# Reading a minibinder interface, swap by swap

The surface this binder covers is mostly helical, with aromatic and aliphatic side chains lying among charged ones and loops along the edges. It belongs to a zinc/iron-chelating domain-containing protein from Thermodesulfobacteriaceae. All structures and binding effects here are computed, and none has been measured.

Target sequence: MLKNLKLIKKLDPDPTALMKEKIKVAEELFEHWNDYFYKDSKFLKLLKRYENAVLLSNQMMSNLETFNECYICSVIDKKGCCKAGIEAEVTVNILLLNLFLKKDVPKEREIPLKCFFVGPIGCKIFARPFICRDYFCRRLLNKLTQEKYALVTQVLNEELTLLYEITRYIRKQLEFLLGEFLLELDIVGYCWE

Starting binder, a 63-residue miniprotein: MDSDFAEFRDFFLRHIEVIARNFGEPDEDDIRHIVNRFKSFIKDDEEYDYLYSLGLRFAEYLK

The binder's first helix runs past the target's Arg168, Tyr164, Phe130 and Ile131, while its second lies along Tyr149 to Glu165. Every swap is in the binder. Each variant is built on the running best, initially the starting design, and compared with it.

## The aromatic patch and its charged border

What does F11H do in the first helix? Predicted binding is much weaker. Like Phe11, the histidine rests against the target's Phe130 and Tyr164, but it is smaller and more polar, and probably fits these rings less well. The binder's Phe23, Arg37 and Phe38 also each lose a hydrophobic partner.

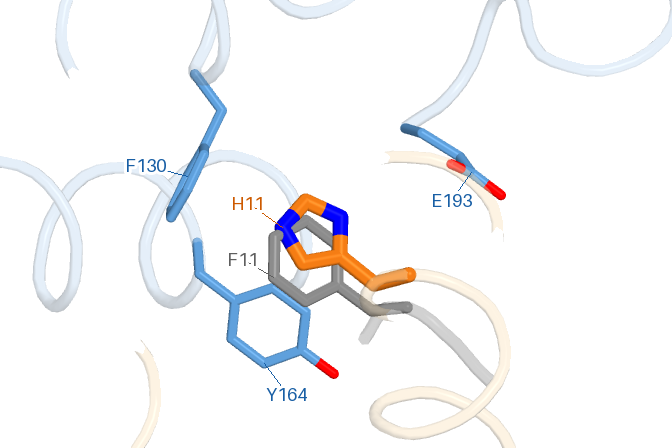
F11H beside the target's Phe130, Tyr164 and Glu193, with the old side chain gray, the new one orange and target residues blue. These views use one predicted model apiece and draw its polar contacts as dashes; some don't hold up in repeat predictions, and the text doesn't count them.

How does D4E + F23R + R37Y fare? It ranks lower. Glu4 preserves the salt bridge to the target's Arg168, but Arg23, at the far end of the first helix, gives up phenylalanine's contacts with Cys81 and Ile86. In the second helix, Tyr37 lies along much the same target surface as arginine but cannot form its salt bridge to Asp134. Either loss could contribute.

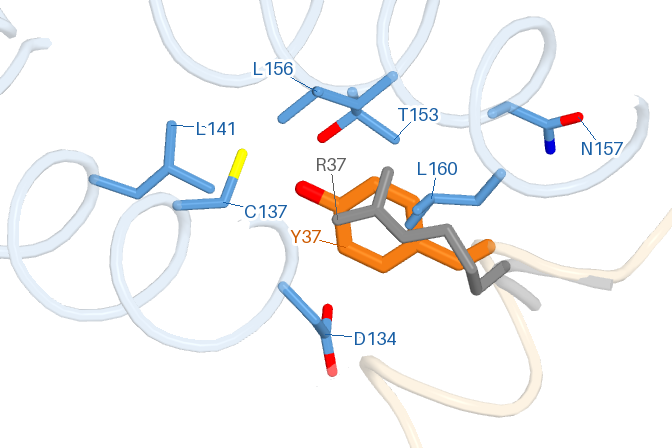
R37Y with target residues including Asp134, Thr153, Asn157 and Leu160.

What follows from D4A + F11L + F23V, all in the first helix? The model makes this variant far less likely to bind. It yields no reliable bound arrangement, so new contacts cannot be read. The swaps remove a charge that paired with the target's Arg168 and two rings that covered hydrophobic surface, but their effects cannot be separated.

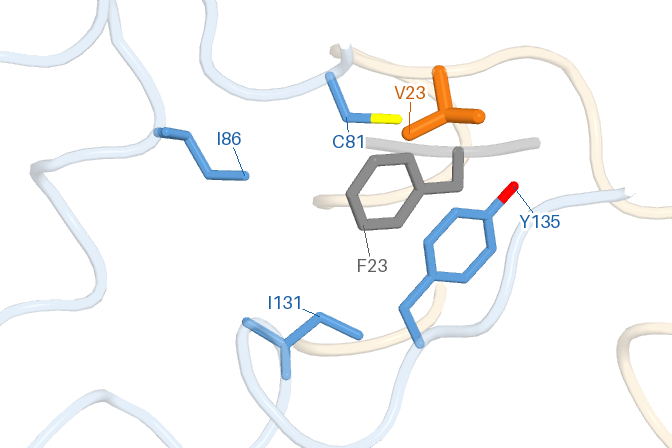
F23V with the target's Cys81, Ile86, Ile131 and Tyr135.

What about E7Y, early in the first helix? This is a predicted loss. The binder's Glu7 forms salt bridges with the target's Arg168 and Lys172, whereas tyrosine only leans against Arg168 and Tyr164. Added ring contact apparently does not repay the lost charge pairing.

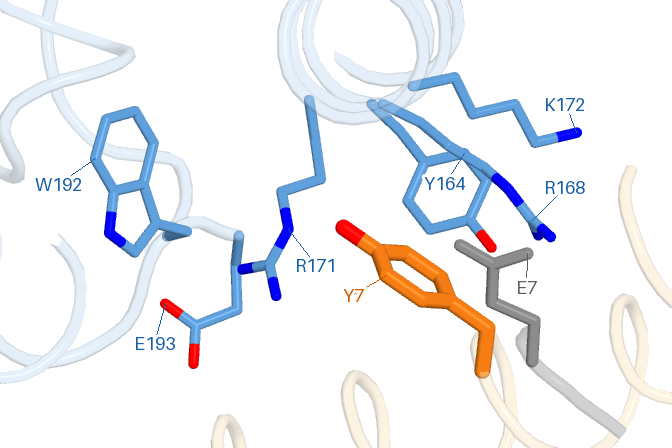
E7Y with target residues including Tyr164, Arg168 and Lys172.

Where does E7R + F11I + F41W rank? Far lower, and the model cannot place it on the target with confidence. Arg7 puts a positive charge where glutamate paired with basic target residues, and Ile11 removes the ring beside Phe130 and Tyr164. Trp41 enlarges a second-helix ring that lay against Thr161, Tyr164 and Glu165. Charge repulsion and poor fit are both plausible.

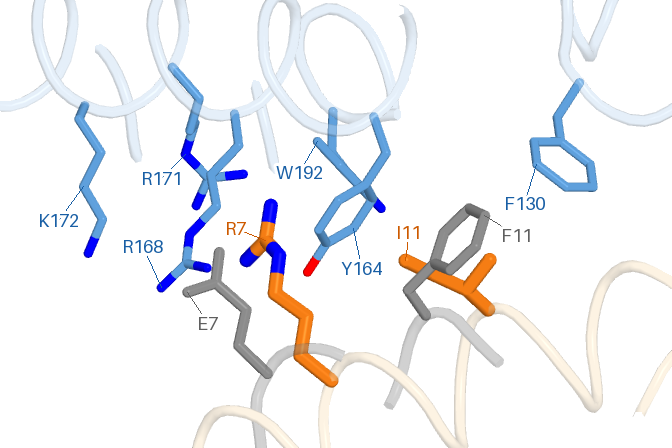
E7R and F11I with target residues including Phe130, Tyr164, Arg168 and Lys172.

## Around the target's Asp134 and Tyr135

What happens with D30M in the second helix? Predicted binding is stronger, and this variant becomes the running best. Asp30 had no lasting target contact, while methionine settles against the target's Tyr135. The binder's Ile19 now reaches that ring too, and its His33 reaches Leu141, although a few polar contacts disappear. The benefit may come from shedding an unpaired charge near hydrophobic surface, from the new packing, or from both.

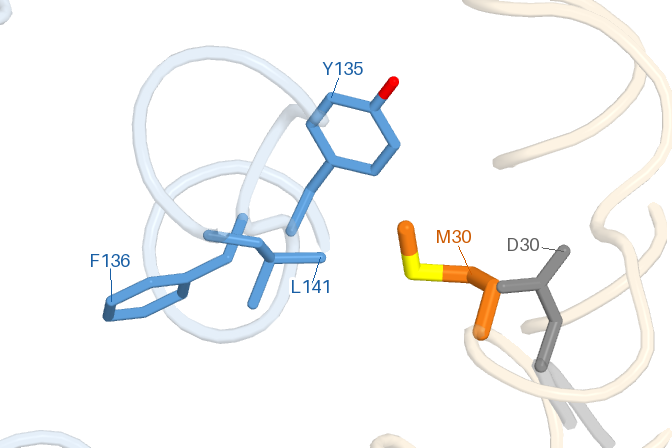
D30M with the target's Tyr135, Phe136 and Leu141.

How does H15Q compare, midway along the first helix? It is predicted to be very damaging. The binder's His15 touches the target's Phe130, Ile131 and Asp134 and hydrogen-bonds to Asp134. Glutamine retains only Phe130. Histidine probably suits this mixed site because its flat ring can both cover hydrophobic surface and donate a hydrogen bond.

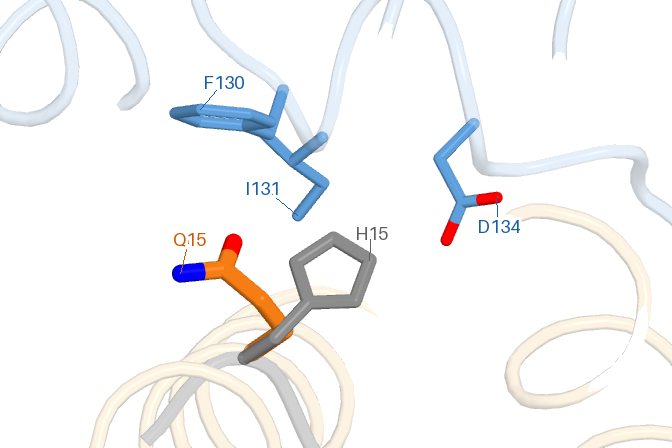
H15Q with the target's Phe130, Ile131 and Asp134.

What is the effect of E7D? The variant ranks lower. Aspartate keeps both the packing and the salt bridge with the target's Arg168, so the local contacts do not explain the result. A shorter reach or aspartate's lower helix propensity might matter, as might small contact shifts in the binder's second helix.

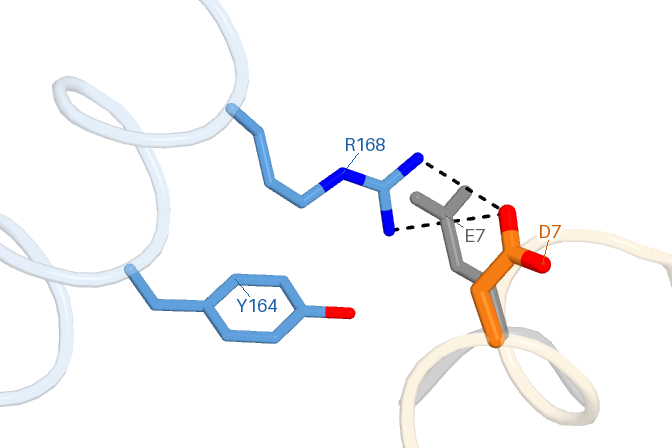
E7D with the target's Tyr164 and Arg168.

How does the model judge H15Q + D27H + I34L? As less likely to bind. Gln15 again keeps only the target's Phe130. In the loop between the binder's helices, His27 loses aspartate's salt bridge to the target's Arg138, while second-helix residue 34 only grazes the target as either isoleucine or leucine. The drop is smaller than with H15Q alone, for no clear reason.

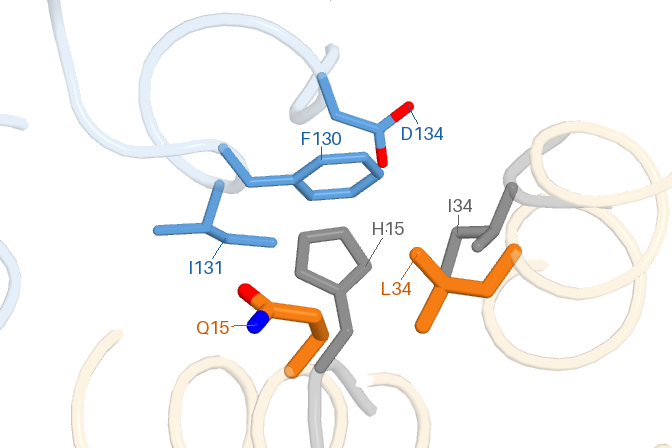
H15Q and I34L with the target's Phe130, Ile131 and Asp134.

What comes of H33F in the second helix? It is predicted to be tolerated, ranking about level, and the running best stays. Phenylalanine keeps histidine's packing against the target's Leu141 and Tyr149 but drops the hydrogen bond to Tyr149. That bond seems dispensable when a ring still fills the space.

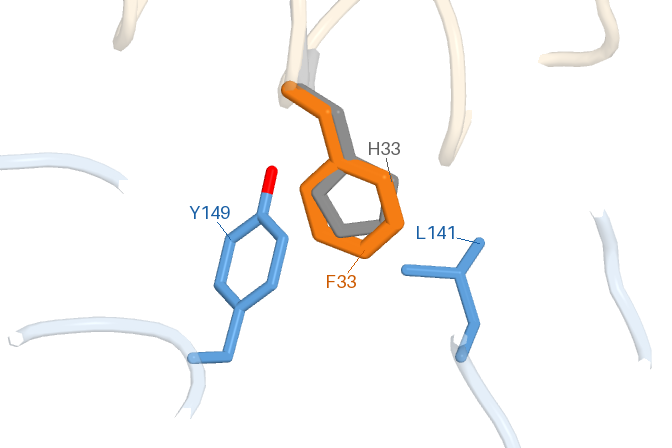
H33F with the target's Leu141 and Tyr149.

## Across the two helices

Where does F11M + I19R + F41Y land? It is a large predicted loss. Arg19, in the first helix, adds a salt bridge to the target's Asp134, and Tyr41 adds a hydrogen bond to Glu165. However, Met11 no longer reaches the target's Phe130, and the binder's His15 loses its hold on Asp134. New polar bonds seem unable to offset disruption at the center.

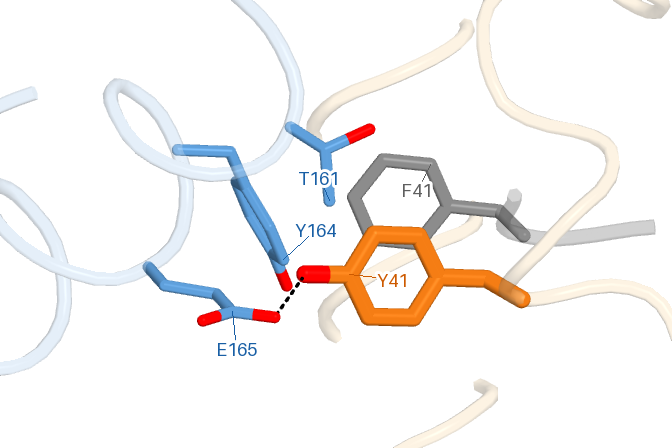
F41Y with the target's Thr161, Tyr164 and Glu165.

What does V18A + D27T + S40K bring? A predicted gain, so these swaps join D30M in the running best. In the first helix, Ala18 keeps valine's contact with the target's Ile131 but leaves Glu89, and in the loop Thr27 gives up the bridge to Arg138. In the second helix, Lys40 trades serine's contacts with the target's Asn157 and Thr161 for a salt bridge to Glu165, despite lying near the like-charged Arg49. The binder's Asp4 and Glu7 also regain bridges to Arg168 and Lys172, respectively. Better charge pairing may help, but no swap can be credited individually.

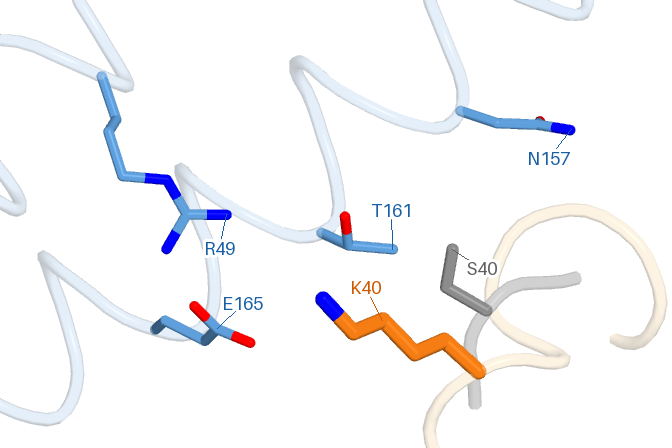
S40K with the target's Arg49, Asn157, Thr161 and Glu165.

What about F11W + R14W + K40H? Predicted binding is weaker. Trp11 still meets the target's Phe130 and Tyr164, though no longer Glu193. Trp14, a turn along the first helix, replaces arginine's salt bridge to Glu193 with packing on that residue and the target's Leu2. His40 touches Thr161 but loses the bridge to Glu165. The larger rings may be poor compensation for these charge pairs.

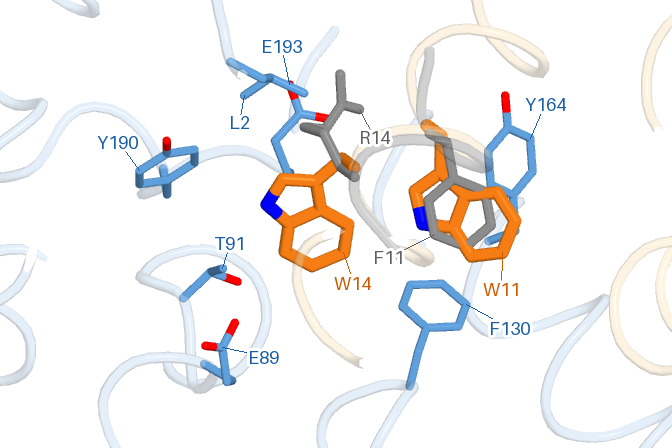
R14W and F11W with target residues including Leu2, Phe130, Tyr164 and Glu193.

How does F11N + R21M + F23M perform? It ranks much lower. Asn11 loses the target's Phe130, Met21 abandons arginine's salt bridge to Glu89, and Met23 no longer reaches Ile86. The binder's Asn22 also loses several contacts. The first helix appears to loosen at several points, so the cause may be shared.

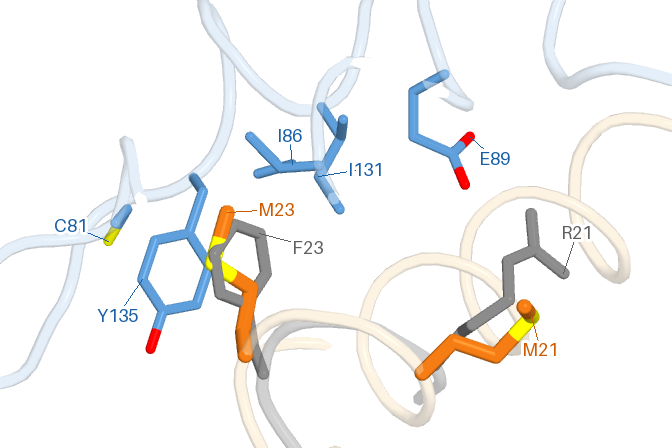
F23M and R21M with the target's Cys81, Ile86, Glu89, Ile131 and Tyr135.

What is the result of E7Y + F8I + F38N? The combination is predicted to be severely damaging. Tyr7 forfeits glutamate's bridges to the target's Arg168, Arg171 and Lys172, while neighboring Ile8 still touches Tyr164. In the second helix, Asn38 makes no stable contact where phenylalanine covered the target's Phe130 and Leu160. E7Y was already unfavorable alone, and uncovering that hydrophobic patch probably adds to the cost.

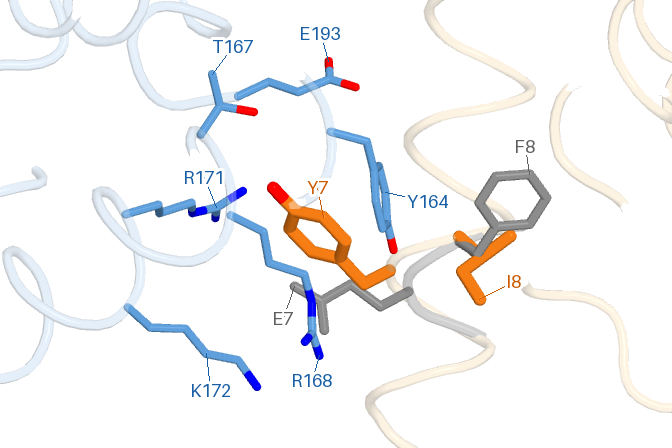
E7Y and F8I with target residues including Tyr164, Arg168, Arg171 and Lys172.

## Along the second helix

What does M30G change? Predicted binding is about the same, and Met30 stays in the running best. Glycine loses the contact with the target's Tyr135 at no evident cost. This suggests that D30M helped more by removing aspartate than by adding methionine, although the surrounding design has changed since then.

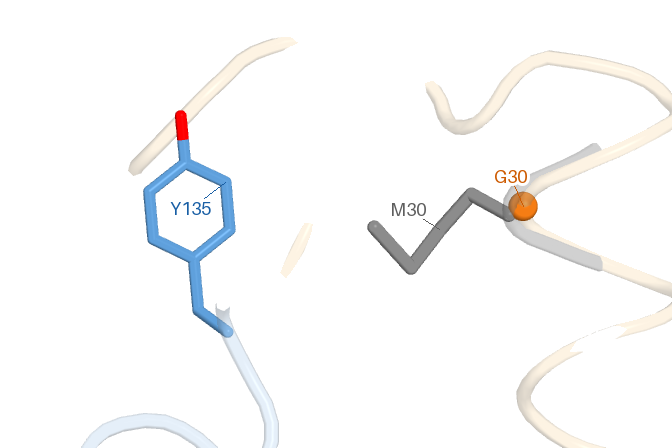
M30G with the target's Tyr135.

Where does F41L rank? Roughly level with the running best, which keeps Phe41. Leucine still lies against the target's Thr161 and Tyr164, though it no longer reaches Glu165. A hydrophobic side chain seems sufficient here, even without a ring.

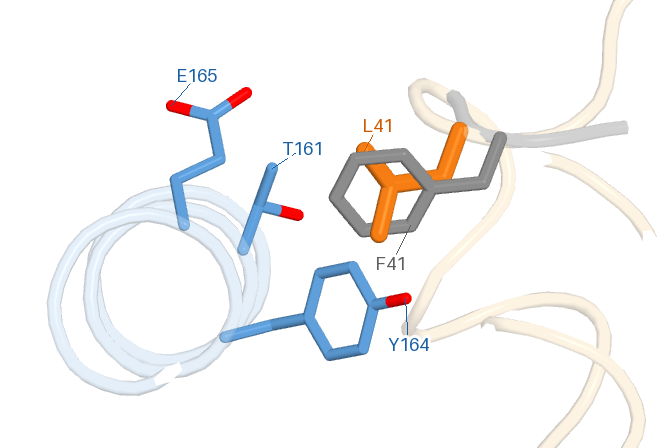
F41L with the target's Thr161, Tyr164 and Glu165.

How does E7D + H15Q + R37Y turn out? By the model, it is less likely to bind and is not kept. Asp7 retains the bridges to the target's Arg168, Arg171 and Lys172, while Gln15 again loses Ile131 and Asp134. Tyr37 adds contact with Phe130 and hydrogen-bonds to Asp134, but lacks arginine's salt bridge and its hydrogen bonds to Thr153 and Asn157. Since E7D and H15Q each ranked lower alone, the loss cannot be pinned on R37Y.

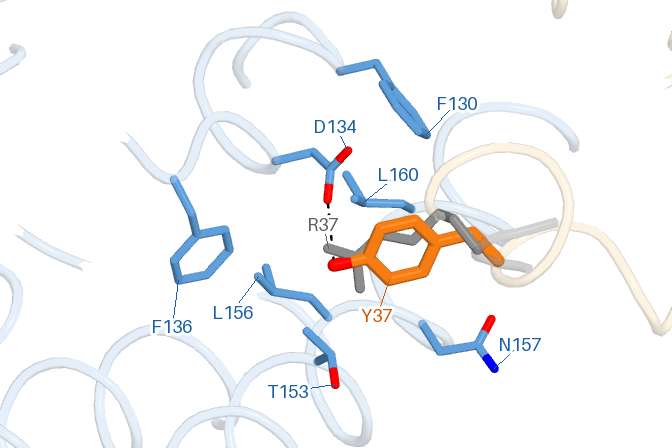
R37Y with target residues including Phe130, Asp134, Asn157 and Leu160.

## The whole interface

The best design overall carries V18A + D27T + D30M + S40K. It ranks far higher than the start, and its interface is modelled with confidence.

Final binder: MDSDFAEFRDFFLRHIEAIARNFGEPTEDMIRHIVNRFKKFIKDDEEYDYLYSLGLRFAEYLK

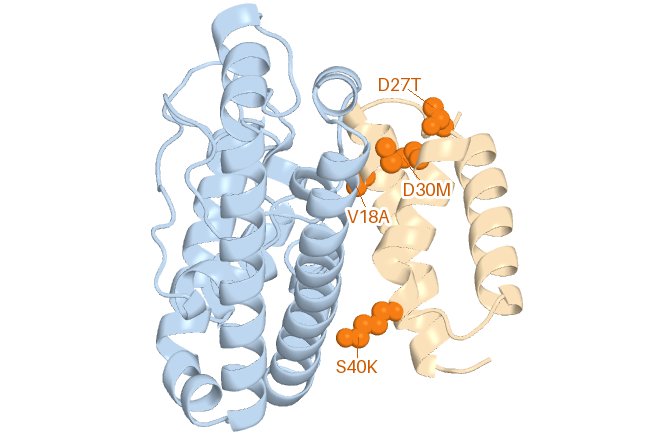
The final complex, with the target pale blue, the binder pale orange and side chains that differ from the start as orange spheres.

The predictions favor a hydrophobic center over the target's Phe130, Ile131, Leu160 and Tyr164. The clearest preferences are binder Phe11, against Phe130 and Tyr164, and binder His15, between Phe130, Ile131 and Asp134. Every variant altering either ranks lower. Combined swaps give less direct support for binder Phe23 near Ile86, Phe38 over Leu160 and Arg37 at Asp134.

Around that center, the model favors complementary charge. Binder Glu7 suits the target's Arg168, Arg171 and Lys172 better than aspartate or tyrosine does. The best design also pairs binder Arg14, Arg21 and Lys40 with the target's Glu193, Glu89 and Glu165, respectively, though none is tested alone.

There is more freedom at binder position 30 (methionine or glycine), 33 (histidine or phenylalanine) and 41 (phenylalanine or leucine). The predictions argue against aspartate at 30, against polar or smaller replacements for Phe11, and against giving up central contacts or salt bridges for extra contacts elsewhere.